The target is a GIY-YIG nuclease family protein from Rhodohalobacter. Its binding site is a β-strand with a neighboring loop and flanking helices, approached here by an 86-residue minibinder.

Target sequence: MGMKRNRHIYHVYILTNRHHTVLYIGMTGKGLFRIKEHIDKVNPGFIKKYNVNKLIYMERFTEVTDAIAREKQLKKWSRKKKEWLIGKDNPEWENLFLKYTKSN

Starting binder: EEEEDEPITFEFPGSATVTARPGDSPETSIDAAEAAIDAFREAVAAGASRRRLRRMRRKLRRLLRRLRRLGDPRYRRVRRRIRRIL

The two are predicted to dock like this:
Amino acid sequence: MGMKRNRHIYHVYILTNRHHTVLYIGMTGKGLFRIKEHIDKVNPGFIKKYNVNKLIYMERFTEVTDAIAREKQLKKWSRKKKEWLIGKDNPEWENLFLKYTKSN
Amino acid sequence: EEEEDEPITFEFPGSATVTARPGDSPETSIDAAEAAIDAFREAVAAGASRRRLRRMRRKLRRLLRRLRRLGDPRYRRVRRRIRRIL
């Protein structure tokens, strides 16, 4: 009924490595499954080396322009402010890929 | 120095950053330092300006001073690698 909204859903997301030292901010118009494929494509030699593929934060948008503006905003934020944002919804920095795939 | 206690953030040519903090474990500190070296090498490969590379070298010098002060022998290799690119 309204459940298939991923075609018109945009995500701004934050990835990290296992040591939580690297933060990567991105945006996609694909669903959660597609974010994993996206990570595989944007993991060049160095990112692949450090496994910057742990999804720790997502925001949903229905308008691409809002998602773009948010992505730009987050990229300007200090590390401390990004960590504050992550901690509001995901204080344990759980890998959201594992959470979503297990809740099926 | 007042800046030695502050996080040091290195920017990659893409959308990634790495942050090294003085309170991190030795394993985490080594990981961050190696990523910082890689961020510099990627900036060189991407044709970053002399001004940008000079700024990154200053950050690497700050990181090197911190690792020397912390004194963990596990930092020896990564300190040597930083010195080579300074």

Initially, the binder's second strand pairs with the backbone of target Thr21, Leu23 and Ile25, while its first helix runs from target Arg18 and His19 toward Tyr50. All structures and binding outcomes here are computed predictions, not measurements. Each mutant is made from the best binder so far, the parent.

## Val18 to Ala

Binder Val18, on the second strand, rests against target Thr21 and Val22. For the Ala variant, binding probably persists about unchanged, and the parent stays. Ala only grazes those residues, so Val's full packing seems dispensable.

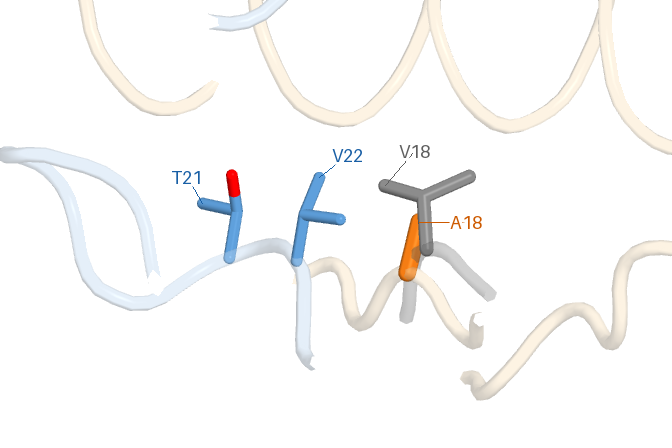
Val18 to Ala beside target Thr21 and Val22, with the old side chain gray, the new one orange and target residues blue. Only one of the repeated predictions is pictured each time, with dashes for its possible hydrogen bonds; the text follows the consensus of the predictions, so the two can differ.

## Glu27 to Thr, Glu42 to Arg

In the binder's first helix, Glu27 forms a salt bridge with target Arg18 and touches His19; Glu42 has no steady partner. With these replacements, predicted binding suffers. Arg42 hydrogen-bonds to the backbone of target Pro44, but Thr27 loses contact and binder Thr28 loses its hydrogen bond to target His19. Those losses may outweigh the gain.

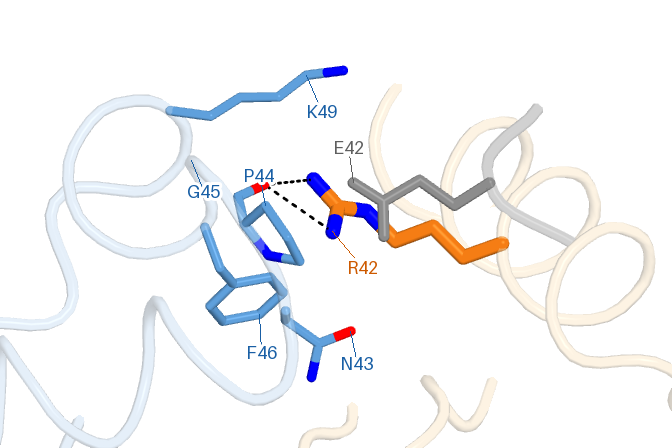
Glu42 to Arg near target Pro44, Phe46 and Lys49.

## Arg21 to Phe

Arg21, in a binder loop, only brushes target Arg79 and Glu83. Relative to the parent, Phe strengthens the modelled association, and it is carried forward. The ring lies against target Thr21 and Arg79, probably covering their nonpolar portions while removing a positive charge near another.

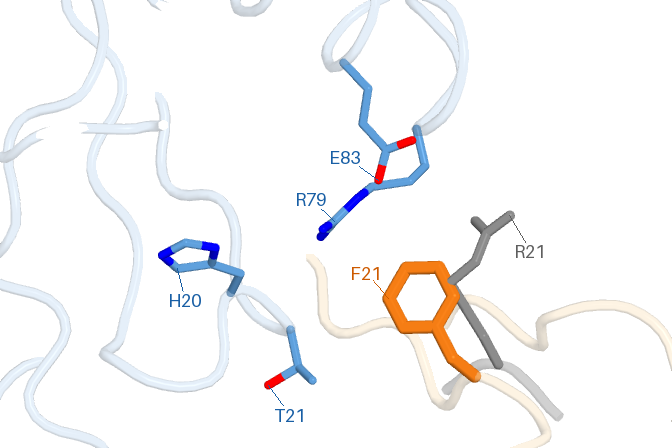
Arg21 to Phe with target Thr21, Arg79 and Glu83.

## Val18 to Tyr, Ala35 to Ser

Binder Val18 contacts target Thr21 and Val22, and Ala35, on the helix, meets target Tyr50 through packing and a backbone hydrogen bond. Introduce Tyr and Ser, and you get a decline in predicted binding. Tyr18 adds a hydrogen bond to target Thr21 and reaches Tyr50, but Ser35 keeps only the packing, and binder Glu27 and Thr28 lose contacts with the target loop. The larger ring may displace the helix.

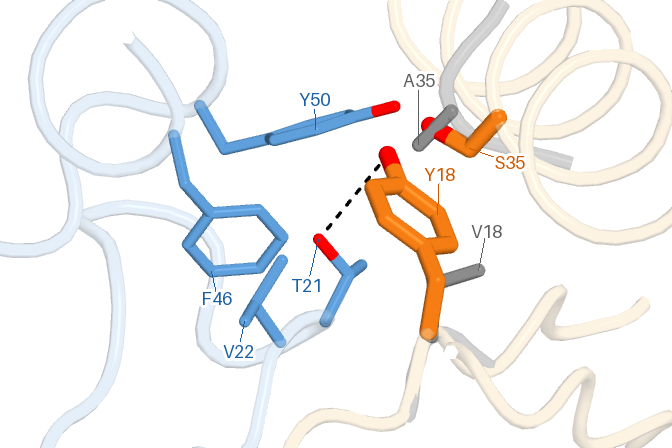
Val18 to Tyr and Ala35 to Ser with target Thr21, Val22 and Tyr50.

## Ala16 to Leu, Glu34 to His

Binder Ala16, on the second strand, nestles against target Tyr24 and Phe46; the helical backbone of binder Glu34 hydrogen-bonds to target Tyr50. For this mutant, the computed association is strongly disfavored relative to the parent. Leu16 also reaches target Val22 and Tyr50, while His34 loses contact, binder Phe12 shifts from target Phe46 to Tyr50, and binder Glu27 loses its salt bridge. Leu may crowd the aromatic patch, though His could share the blame.

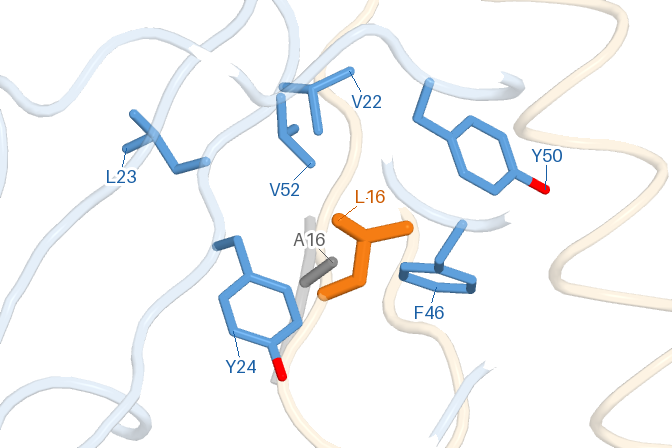
Ala16 to Leu among target Val22, Tyr24, Phe46 and Tyr50.

## Asp31 to Lys

Asp31, on the binder helix, leans on target His19. Carrying Lys there, the binder is expected to attach less firmly. Lys scarcely reaches that histidine, binder Glu27 leaves target Arg18 and His19, and binder Ala35 loses its hydrogen bond. A positive charge may be unwelcome beside this basic loop.

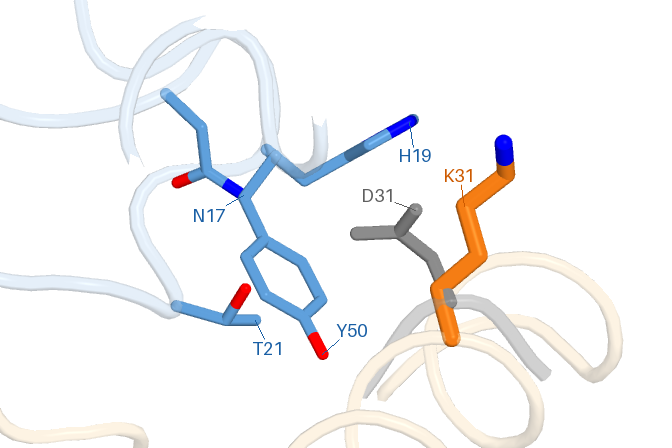
Asp31 to Lys near target Asn17, His19 and Thr21.

## Glu27 to Tyr, Glu42 to Gln

Binder Glu27 pairs with target Arg18 and touches His19, while binder Glu42 grazes target Phe46. For this variant, binding probably deteriorates sharply. No reliable bound arrangement emerges, so removing the salt bridge is only a possible cause.

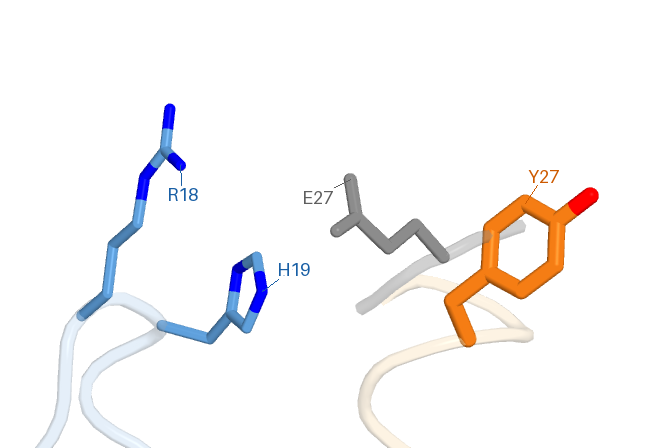
Glu27 to Tyr beside target Arg18 and His19.

## Thr17 to Trp, Thr28 to Ser

Binder Thr17 pairs backbone to backbone with target Leu23, and binder Thr28 packs against and hydrogen-bonds to target His19. With Trp and Ser, predicted binding suffers badly. The binder cannot be placed with confidence; a bulky indole might obstruct strand pairing, but the replacements' effects cannot be separated.

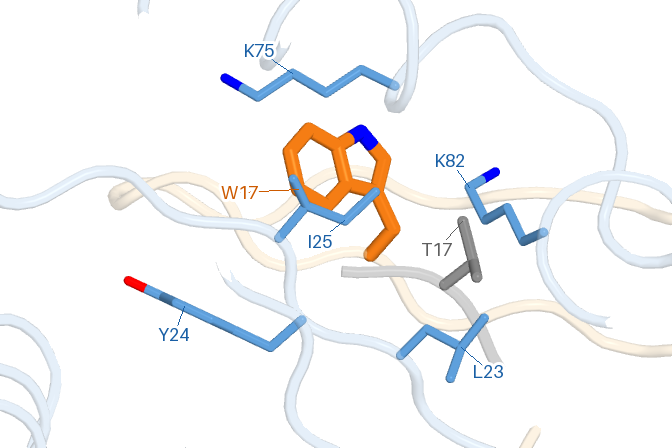
Thr17 to Trp near target Leu23, Lys75 and Lys82.

## Phe12 to Tyr, Asp38 to Asn

Phe12, on the binder's first strand, contacts target Phe46. Asp38, on its helix, forms a salt bridge with target Lys49 and a hydrogen bond with Tyr50. Relative to the parent, the replacements greatly weaken the modelled association. The new contacts are uncertain, but burying a hydroxyl or removing the charge could each be costly.

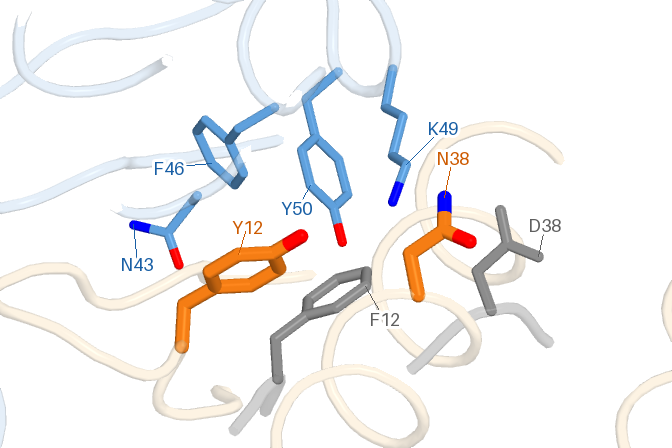
Asp38 to Asn and Phe12 to Tyr with target Phe46, Lys49 and Tyr50.

## Thr9 to Val

Thr9, on the binder's first strand, makes only glancing contact with target Arg79. Introduce Val, and you get a steep decline in predicted binding. No dependable complex results, and the parent's contacts do not explain why exchanging a hydroxyl for a methyl matters so much.

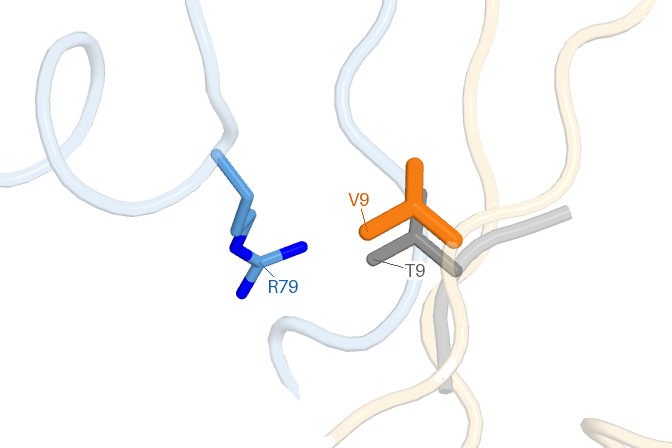
Thr9 to Val near target Arg79.

## Thr19 to Tyr

Binder Thr19 shares a backbone hydrogen bond with target Thr21. With Tyr there, the computed association is strongly disfavored. The binder's position becomes uncertain. Tyr offers the same backbone groups, so the trouble may be fitting its ring beside the paired strands.

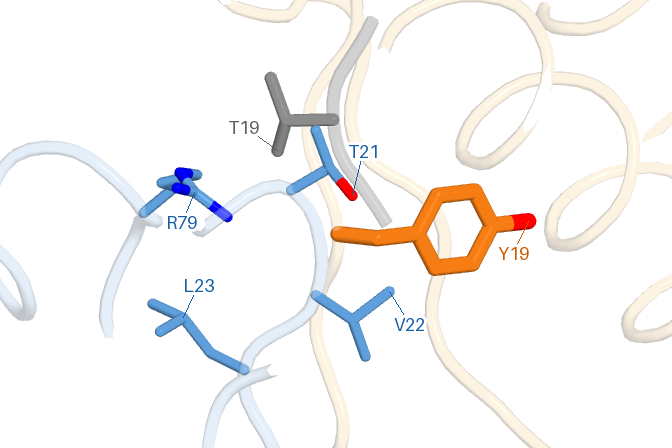
Thr19 to Tyr with target Thr21, Leu23 and Arg79.

## Ser15 to Gly

Ser15, on the binder's second strand, touches target Tyr24 and hydrogen-bonds to the target's Ile25 backbone and Lys75. Carrying Gly, the binder is expected to attach more firmly, and it becomes the parent.

Gly15 merely brushes target Lys75, but the backbone of binder Gly14 now hydrogen-bonds to that lysine, and binder Phe12 gains target Tyr50. Meanwhile, binder Glu27 and Asp31 lose contacts with the target loop. Glycine's flexibility may let the strands settle well enough to offset the losses.

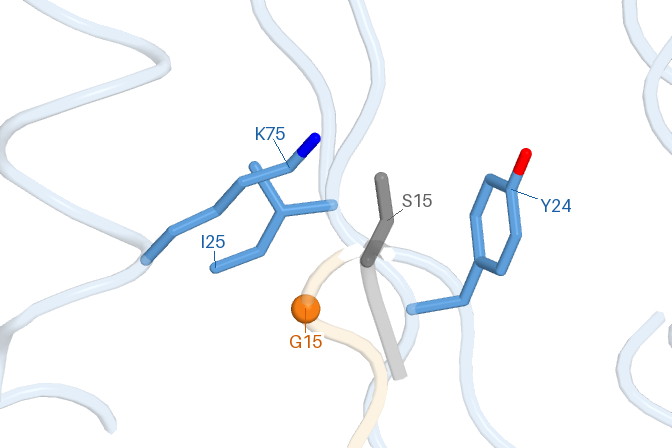
Ser15 to Gly beside target Tyr24, Ile25 and Lys75.

## Val18 to Gly, Asp24 to Phe

Binder Val18 sits against target Thr21 and Val22, and Asp24, in a binder loop, skims that threonine. For this variant, binding probably deteriorates severely. No trustworthy arrangement is found. Although Ala was tolerated at position 18, Gly may loosen the strand, and Phe24 may contribute too.

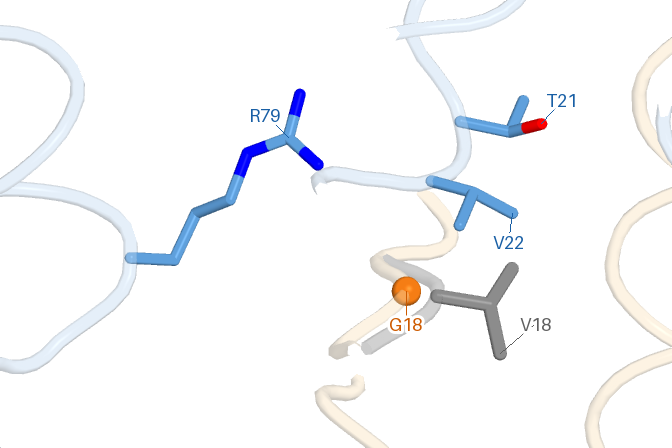
Val18 to Gly with target Thr21 and Val22.

## Thr28 to Glu, Asp38 to Pro

Binder Thr28 touches target His19, and binder Asp38 bonds with target Lys49 and Tyr50. With Glu and Pro, predicted binding suffers greatly. The interface is unresolved, but Pro removes the carboxylate and tends to disrupt helices, making it a plausible contributor.

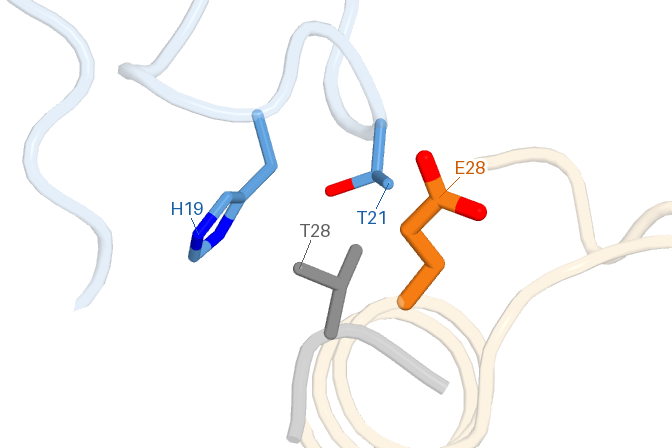
Thr28 to Glu near target His19 and Thr21.

## Phe12 to Tyr, Phe21 to Ala

Binder Phe12 lies against target Phe46 and Tyr50, and binder Phe21 against target Thr21 and Arg79. Relative to the parent, these replacements greatly weaken the modelled association, leaving no reliable placement. Ala removes a ring that helped earlier. Both Tyr12 mutants fare badly, which casts suspicion on the hydroxyl without isolating it.

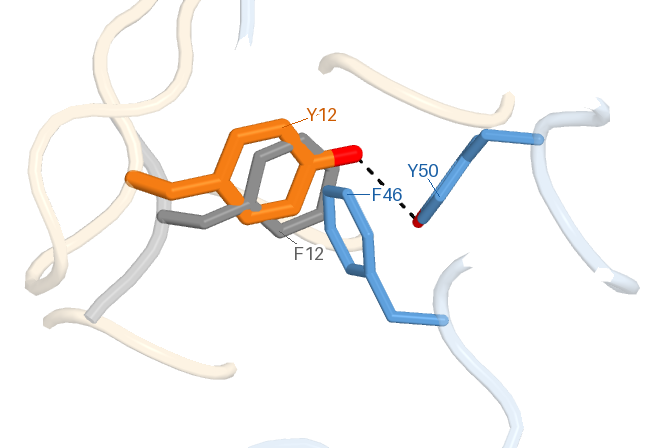
Phe12 to Tyr beside target Phe46 and Tyr50.

## Thr28 to Val, Ala35 to Ile

Along the binder helix, Thr28 contacts target His19 and Ala35 contacts target Tyr50. Introduce Val and Ile, and you get an improvement in predicted binding; both are carried forward. Val28 keeps target His19, which binder Asp31 touches again, and Ile35 spans target Val22 and Tyr50. Fuller hydrophobic packing is the likely reason, though neither replacement can be credited alone.

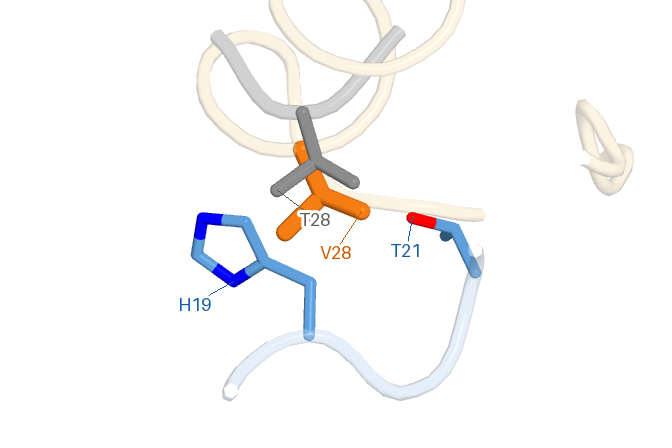
Thr28 to Val near target His19 and Thr21.

## Val18 to Phe, Glu42 to Gln

Binder Val18 still meets target Thr21 and Val22, while binder Glu42 has no lasting contact. For this mutant, the computed association is strongly disfavored, and its geometry is uncertain. As with Tyr, a ring at position 18 may be too large, although Gln42 also appeared in an earlier poor mutant.

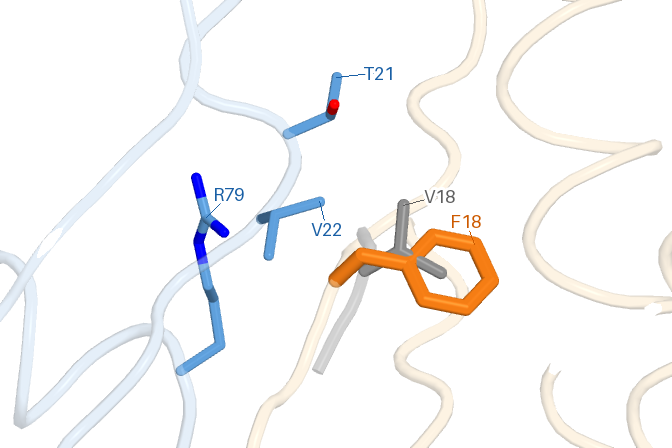
Val18 to Phe with target Thr21 and Val22.

## Phe21 to Tyr, Asp38 to Phe

Binder Phe21 covers target Thr21 and Arg79, and binder Asp38 engages target Lys49 and Tyr50. Carrying Tyr and Phe, the binder is expected to attach far less firmly. Tyr21 hydrogen-bonds to target Arg79 and Glu83 but leaves Thr21. Phe38 lies against target Phe46 and Tyr50, and binder Phe12 loses the latter. The new contacts may not repay the loss of Asp38's salt bridge and hydrogen bond.

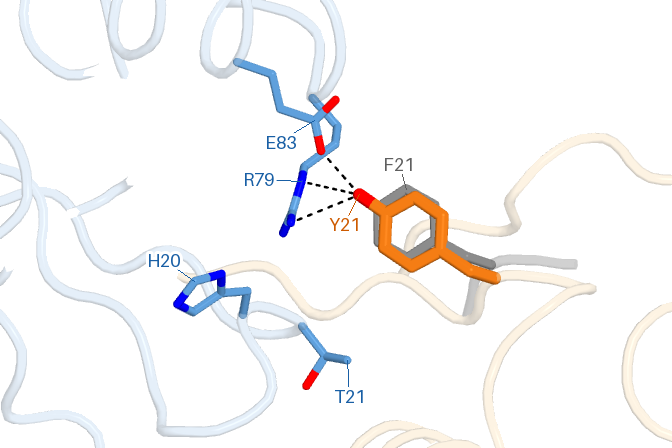
Phe21 to Tyr with target Thr21, Arg79 and Glu83.

## Asp31 to Ile

Binder Asp31 rests on target His19. For the Ile variant, binding probably deteriorates. Ile keeps that contact, but binder Phe21 slips off target Thr21. Since Lys also did worse, a small acidic side chain may suit this polar, basic loop.

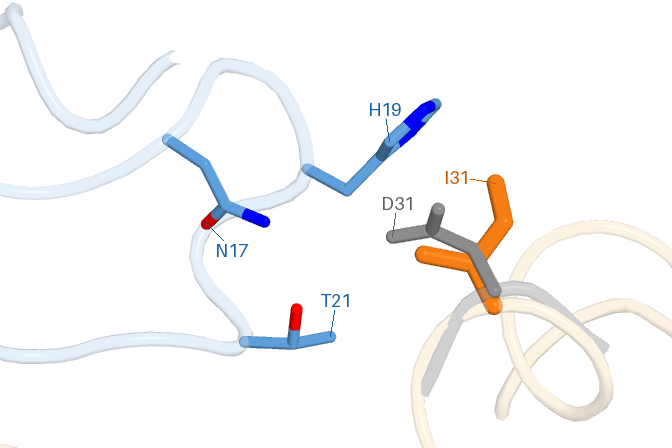
Asp31 to Ile near target Asn17, His19 and Thr21.

## What the predictions favor

The best design carries Ser15 to Gly, Arg21 to Phe, Thr28 to Val and Ala35 to Ile. It has a confidently modelled interface and is predicted to bind far better than the starting binder.

Final binder: EEEEDEPITFEFPGGATVTAFPGDSPEVSIDAAEIAIDAFREAVAAGASRRRLRRMRRKLRRLLRRLRRLGDPRYRRVRRRIRRIL

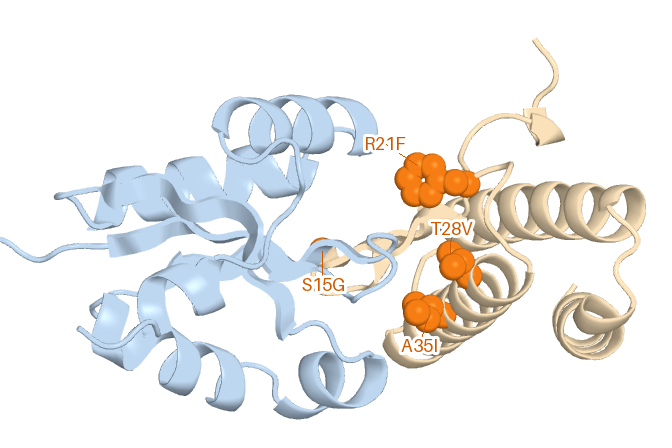
The final complex, with the target pale blue, the binder pale orange and side chains that differ from the start as orange spheres.

The predictions favor a binder strand paired through Thr17 and Thr19 with target Leu23 and Thr21, with flexible Gly at binder position 15. Beside it, binder Phe12, Ala16, Val18 and Ile35 cover the hydrophobic patch of target Val22, Tyr24, Phe46 and Tyr50. Modest side chains seem to suit binder positions 16 and 18, and Phe is preferred to Arg at 21, against target Thr21 and Arg79.

On the binder helix, the favored pattern mixes nonpolar and acidic residues. Val28 and Asp31 meet target His19, Asp38 holds target Lys49 and Tyr50, and Glu27 again pairs with target Arg18 in the final model.

Single replacements in the binder argue against Val9, Tyr19, and Lys or Ile at 31. Less certainly, paired replacements argue against bulk at 16 to 18, Gly18, Tyr12, and removing the acids at 27 and 38.